The target is mitochondrial Cx9C motif-containing protein 4 from Agaricomycetes, a class of fungi. Its binding site is made of helical surfaces and the loops beside them, and the binder is a nanobody of 121 residues.

Target sequence: MASKNSEPPCQTEACSLQSCLNKNTYSPERCDEHLKNLYLCCQKMYDDDSDGRTESTACPMPDVVKRWIKDHST

Starting nanobody: QVQLVESGGGLVQAGGSLRLSCAASGFTSSKYVAHWYRQAPGKEREWVAAIGTDGSNTHYADSVKGRFTISRDNAKNTVYLQMNSLKPEDTAVYYCNVLGLTRESGLRSYWGQGTQVTVSA

In silico complex, binder last:
């Protein structure tokens, strides 16, 4: 699926989500755990980024990820 | 901003062919699930075809199987619907629908504005 060499942060989680969506074209809600895993990875990436400049094509913007996790933690 | 722009519709004689395009922009990657739907006047919107994120796992409604082919070119962020052996009952507005990740909204579903296909007898 994804190559580890030159792989952007959280690409493994994004590939897992994409594989799930590919199998569940009509029922994307079956992939909610994969989406959660991706966003948790993205949040860790942003939390570890002291410079505030880390980005990944696999991840939404920091505020989107933070809001989603907050909304789905309670 | 997410934009989906369908094109390629038009008037065609029965038995003819058209190729629809759906150009997608605003996603964080080209890896999105895509569908084509259609809606004839006075009818409910009907699913036509689906294609997975990498171009594999294509699926078709029975009414179009063997005549229509969904494909994608991820370098161009474009999804296609090749429609062959068209029939008058294929007349409809055709809509592109994608489920994909954007920086601004996360994973969400988006619709294009539609393109008219008219098949004359």
């Amino acid at each position: 699926m994804a190559s580890k060499n030159s792989e952007p942060p959280c690409q493994t989680e994004a590939c897992s989500l994409q594989s799930c969506l590919n199998k569940n074209t009509y029922s994307p809600e079956r992939c909610d755990e994969h989406l959660k895993n991706l966003y948790l990875c993205c949040q860790k990436m942003y939390d570890d980024d002291s410079d505030g400049r880390t980005e990944s094509t696999a991840c939404p913007m920091p505020d989107v990820v933070k809001r989603w996790i907050k909304d789905h933690s309670t | 901003q997410v934009q989906l722009v369908e094109s390629g519709g038009g008037l065609v004689q029965a038995g003819g062919s058209l190729r629809l395009s759906c150009a997608a922009s605003g996603f964080t990657s080209s890896k999105y699930v895509a569908h084509w739907y259609r809606q004839a006047p006075g009818k409910e919107r009907e699913w036509v075809a689906a294609i997975g994120t990498d171009g594999s796992n294509t699926h078709y409604a029975d009414s179009v199987k063997g005549r229509f082919t969904i494909s994608r070119d991820n370098a161009k962020n474009t999804v296609y619907l090749q429609m062959n052996s068209l029939k008058p009952e294929d007349t409809a507005v055709y809509y592109c629908n994608v489920l994909g990740l954007t920086r601004e909204s996360g994973l969400r579903s988006y619709w294009g504005q539609g393109t008219q296909v008219t098949v004359s007898a």

All structures and changes in binding described here are computed predictions, not experimental observations. Residues are numbered sequentially along each chain, not by an antibody scheme, and every mutation is in the binder.

At the start, the binder's first two recognition loops, CDR1 and CDR2, meet target Q18, L21, N22 and T25. The third, CDR3, covers a largely nonpolar surface that includes target P28, L35, Y39, P60 and M61.

For the binder in complex with the target, the S105→A variant is predicted to be affinity-neutral. Serine and alanine at this CDR3 position both only graze target V64, so the hydroxyl seems to contribute little. The starting design is kept.

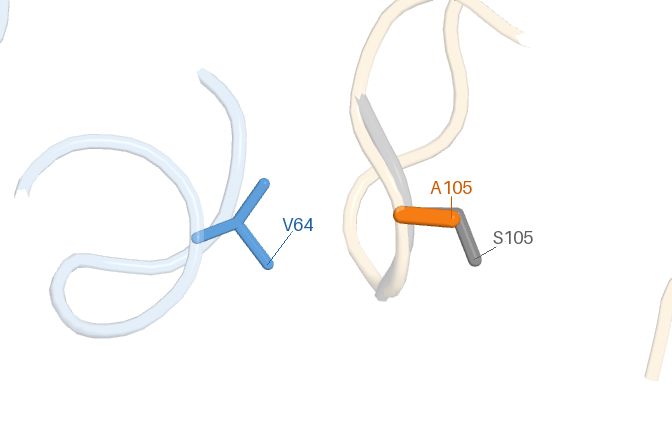
S105→A beside target V64, with the old side chain in gray, the new one in orange and target residues in blue. Here and below, any dashes link polar atoms that lie close in one sampled model; the description keeps to bonds found in a majority of the models.

Engineered into the starting design, N57→Q/L107→F is predicted to preserve binding. Glutamine in CDR2 rests against target N22 as asparagine does. Phenylalanine in CDR3 keeps the leucine's contacts with target L21 and L35 and its backbone hydrogen bond to target Y39. The larger side chains appear to do the same jobs, and neither is adopted.

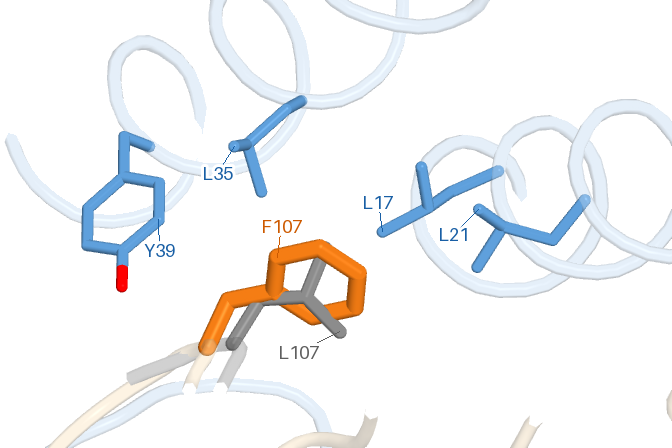
L107→F with target L17, L21, L35 and Y39.

Following H35→Y/S109→R, the modelled complex is more stable. In CDR1, tyrosine retains the histidine's hydrogen bond to the backbone of target T25, and its larger ring also packs against that residue. In CDR3, arginine just reaches target P28, where serine has no lasting contact. The added packing is a plausible cause, although the two mutations are not tested separately. This variant becomes the best design so far.

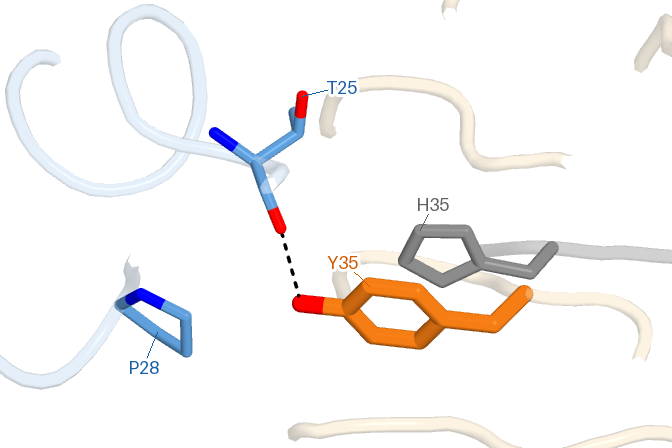
H35→Y with target T25 and P28.

The G106→L variant is predicted to reduce affinity sharply. This CDR3 glycine lies close to target Y39, P60 and V64, and with leucine the binder can no longer be placed reliably. Glycine needs little room and allows unusual backbone angles, and the loop may depend on either property. Glycine stays.

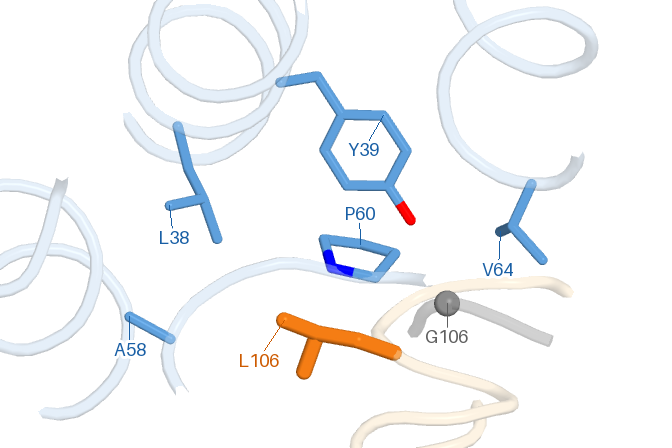
G106→L with target L38, Y39, A58, P60 and V64.

Introduced into the best design so far, S29→L is expected to loosen binding. The CDR1 serine makes no sustained contact with the target, and the variant's binding geometry is uncertain, so contacts do not explain the loss. The mutation is dropped.

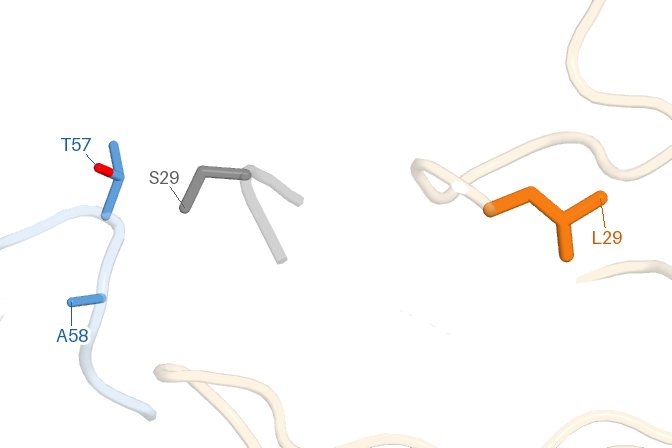
S29→L near target T57 and A58, with the variant laid onto the earlier design's pose.

After L101→W, the complex is predicted to be less stable. In the best design so far, this CDR3 leucine only brushes target L38, Y39, A58 and P60, whereas tryptophan packs against target L38, Y39, C59 and P60. More contact therefore need not mean a better design. Fitting the rigid indole ring may carry a cost that the contacts do not reveal, and leucine is retained.

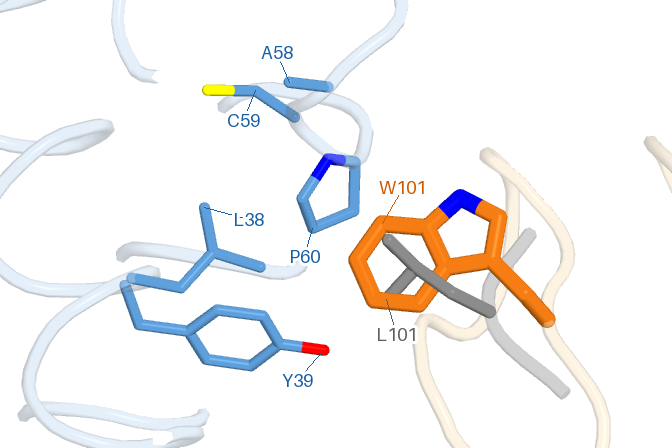
L101→W with target L38, Y39, A58, C59 and P60.

The R109→K variant is computed to be an affinity-neutral change. Lysine keeps the positive charge but loses the arginine's glancing contact with target P28, which suggests that this contact matters little. Arginine remains in the design.

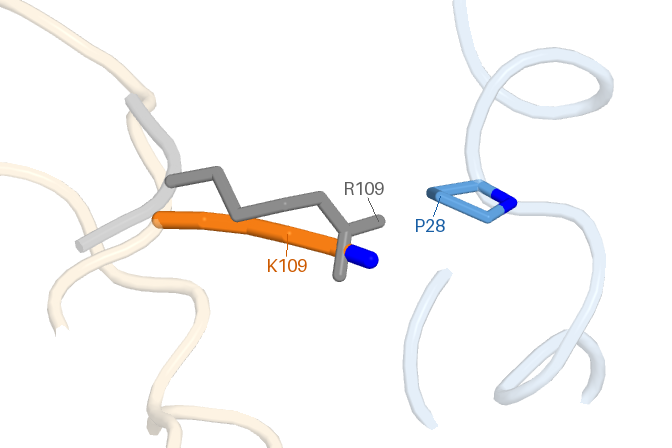
R109→K near target P28.

Built into the best design so far, S29→Y/G52→N/L101→Y loosens predicted binding. Beforehand, S29 has no regular partner, G52 in CDR2 skims target N22 and T25, and L101 lies lightly against the patch around target Y39 and P60. All three grow larger, and no dependable pose results. The loss agrees with the earlier enlargements at binder positions 29 and 101, but it cannot be assigned to one mutation. None is kept.

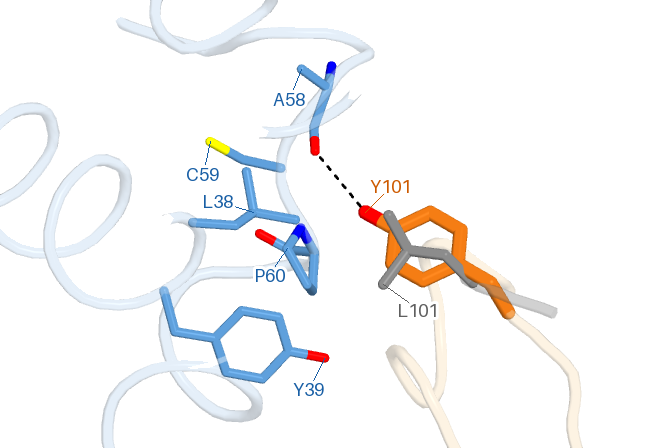
L101→Y with target L38, Y39, A58, C59 and P60.

Following Y35→V/G52→S, the computed complex is far less stable. Valine cannot supply the tyrosine's side-chain hydrogen bond to target T25 and has less reach for packing, while serine adds bulk where glycine approaches target N22 and T25. Either could be responsible, and the new contacts are too uncertain to read. The variant is set aside.

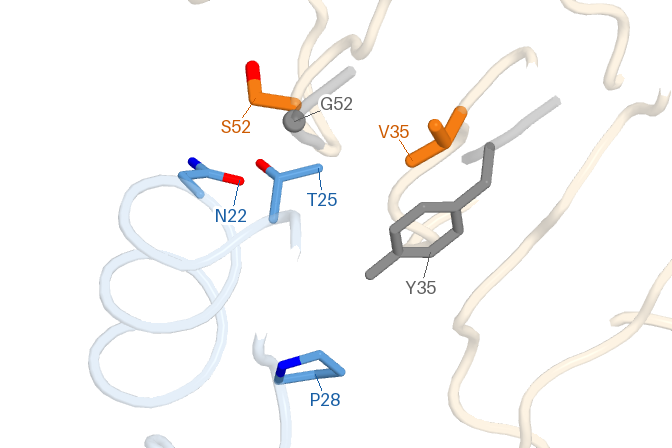
Y35→V/G52→S with target N22, T25 and P28.

For the bound nanobody, K31→H/H59→L/G106→I is predicted to be a strongly affinity-reducing change. It replaces a CDR1 lysine that lies against target Q18 and a CDR2 histidine that hydrogen-bonds to target T25, as a leucine side chain cannot. The variant has no well-defined pose and is discarded. Isoleucine at binder position 106 is a likely contributor, since leucine there causes a large loss by itself.

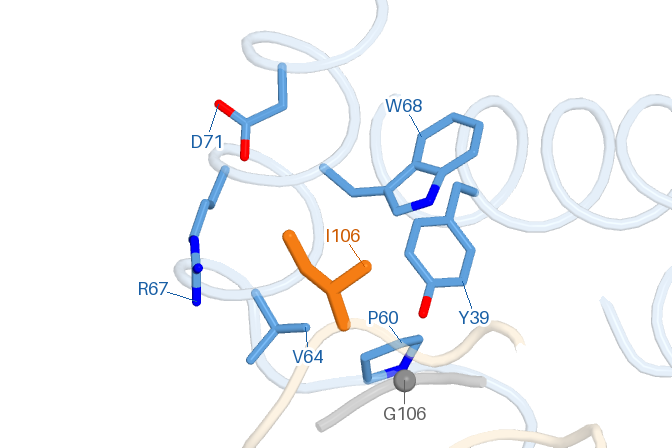
G106→I with target Y39, P60, V64, R67, W68 and D71.

Engineered into the best design so far, V33→S/N57→H/R109→I is expected to weaken binding. V33 in CDR1 sits against target L21 and T25, N57 hydrogen-bonds to the backbone of target N22, and R109 grazes target P28. Their replacements cannot be located with confidence. A small polar serine may suit the target leucine poorly, and histidine may miss the asparagine's bonding geometry, but the effects are not separable. All three are dropped.

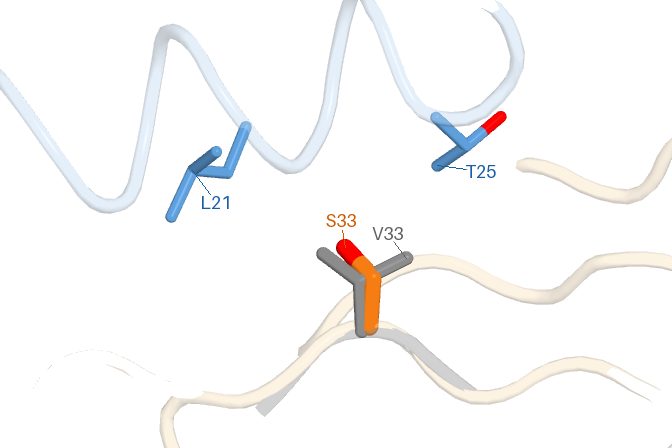
V33→S with target L21 and T25, the variant laid onto the earlier design's pose.

With S29→G/S105→R, the modelled complex is about equally stable. Binder position 29 still has no steady partner, and arginine at 105 only brushes target V64, as serine does. Position 105 thus seems tolerant of both size and charge, while 29 appears to accept small residues more readily than large ones. The best design so far is unchanged.

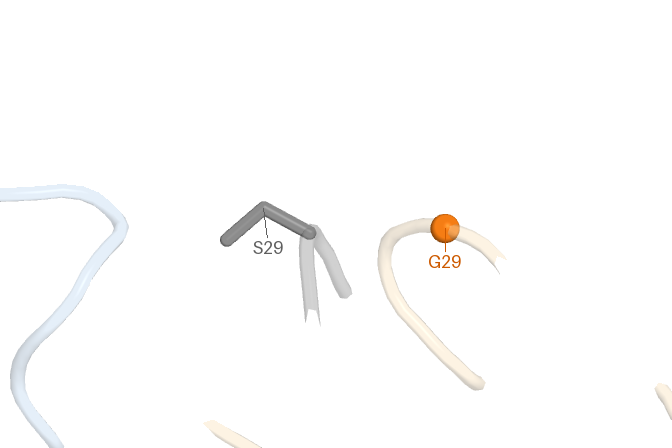
S29→G with the old binder laid onto the new pose and no target residue close enough to be drawn.

The I51→L/L107→I/R109→Y variant lowers predicted affinity. Isoleucine at 107 keeps the packing with target L35 and the backbone hydrogen bond to target Y39, and tyrosine at 109 remains at the edge of target P28. In CDR2, position 51 loses its faint contact with target T25, and the unmutated H59 loses its hydrogen bond to the same residue. Binder L101 gains packing against target P60, apparently without making up the difference. The variant is not carried forward.

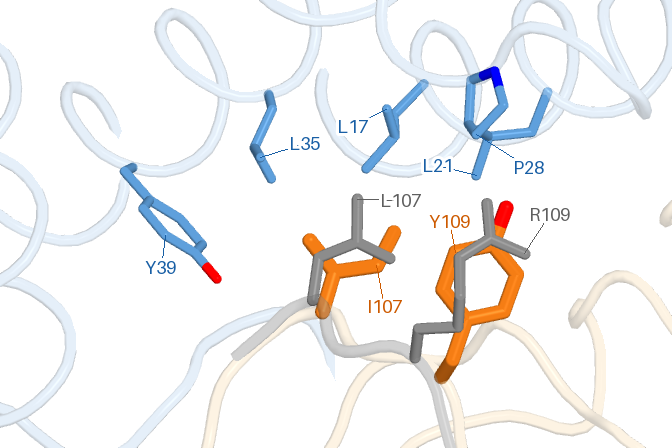
L107→I/R109→Y with target L17, L21, P28, L35 and Y39.

Placed in the best design so far, T53→Y is predicted to tighten binding greatly. Both residues hydrogen-bond to target N22 through the CDR2 backbone, but tyrosine also packs against target Q18 and N22. These lie one helical turn apart, and a broad aromatic ring can cover both amide-bearing side chains, which probably explains the gain. Nearby, binder N57 gains a backbone hydrogen bond to target T25, while binder K31 loses its packing with target Q18 and binder H59 its bond to target T25. The mutation is carried forward.

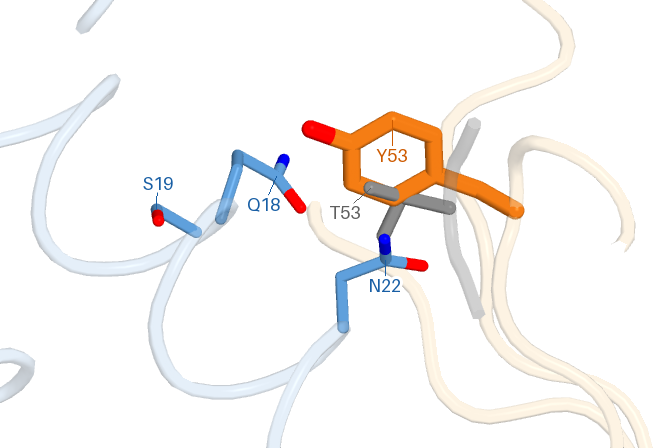
T53→Y with target Q18, S19 and N22.

Following T58→I/G100→L/R103→Y, the complex is computed to be more stable. Neither position 58 in CDR2 nor 100 in CDR3 has steady target contact, before or after. Arginine at 103 forms a salt bridge with target E55 and hydrogen bonds to the backbones of target S56 and C59. Tyrosine gives these up, keeps the packing and backbone-to-backbone hydrogen bond with target M61, and adds packing against target P60. Aromatic rings pair well with proline, and exposed polar bonds must compete with water, so the exchange may be favorable. The other two mutations could also help indirectly, and all three enter the best design so far.

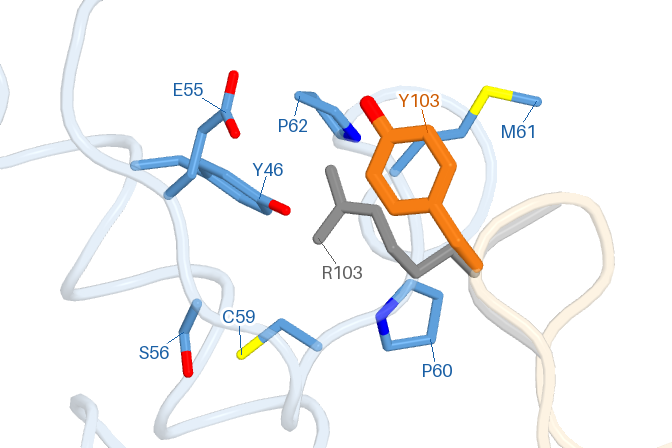
R103→Y with target residues including E55, S56, C59, P60 and M61.

The T102→W variant is predicted to be a severely affinity-reducing change. This CDR3 threonine makes only slight contact with target P60, and with tryptophan no trustworthy arrangement of the complex emerges. The large ring may crowd the interface or distort the loop next to binder Y103. Threonine stays.

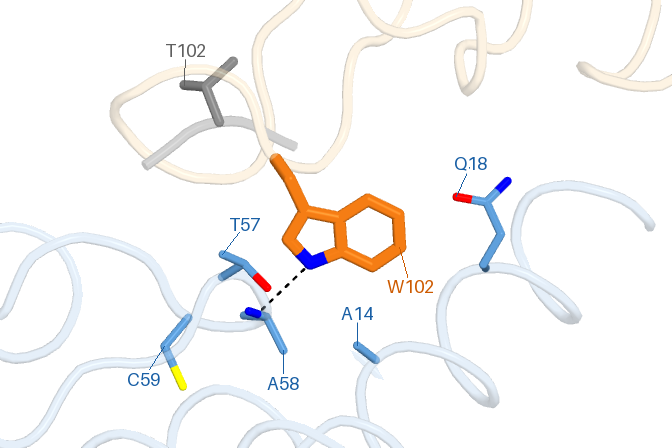
T102→W with target A14, Q18, T57, A58 and C59.

Engineered into the best design so far, Y53→T/Y103→R/S105→A is expected to loosen binding. Threonine at 53 keeps the backbone hydrogen bond to target N22 and adds another, but the packing against target Q18 and N22 disappears, as does the bond from binder D54 to target N22. Arginine at 103 holds on to target M61 and bonds to the backbone of target C59, but no longer packs against target P60. Alanine at 105 still grazes target V64 and is neutral when tried alone, so the loss probably comes from removing one or both tyrosines. The variant is not kept.

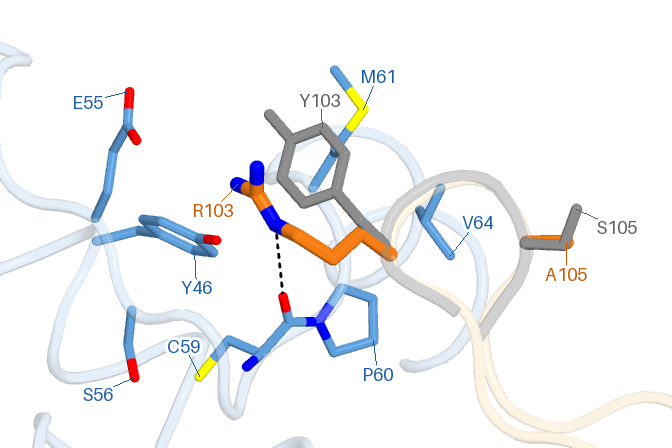
Y103→R/S105→A with target residues including C59, P60, M61 and V64.

The best design overall carries H35→Y/T53→Y/T58→I/G100→L/R103→Y/S109→R. It is predicted to bind far better than the starting nanobody, and its interface is modelled with confidence.

Final nanobody: QVQLVESGGGLVQAGGSLRLSCAASGFTSSKYVAYWYRQAPGKEREWVAAIGYDGSNIHYADSVKGRFTISRDNAKNTVYLQMNSLKPEDTAVYYCNVLLLTYESGLRRYWGQGTQVTVSA

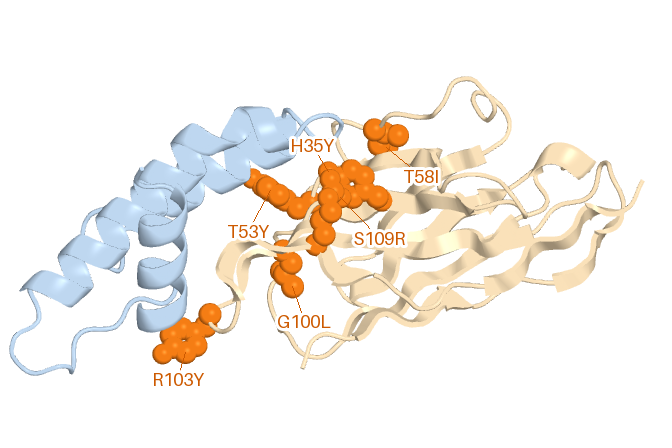
The whole final complex, with the target in pale blue, the binder in pale orange and the side chains that differ from the start as orange spheres.

The predictions favor a binder that combines aromatic packing with hydrogen bonds along the target's stretch from Q18 to Y26. Tyrosine at binder position 53, covering target Q18 and N22, has the clearest support because its gain comes from a single mutation. Around it, binder D54 and N57 supply hydrogen bonds to target N22, binder V33 and Y35 hold target T25, and binder H59 rests on target Y26. In CDR3, the favored design offers nonpolar surfaces anchored by backbone hydrogen bonds: Y103 on target P60 and M61, and L107 on target L21 and L35 with its bond to target Y39. Phenylalanine also appears acceptable at 107. Binder L99 and E104 add packing against target P28 and M61, respectively. The tyrosines at 35 and 103 are plausible contributors, though neither is tested alone.

The predictions do not favor bulk everywhere. They argue for keeping glycine at binder position 106 and a small residue at 29, for avoiding tryptophan at 101 and 102, and against shrinking Y35 while enlarging G52. Binder position 105 accepts quite different side chains, yet its neighbor 106 does not, so light contact with the target is no assurance that a residue is free to change.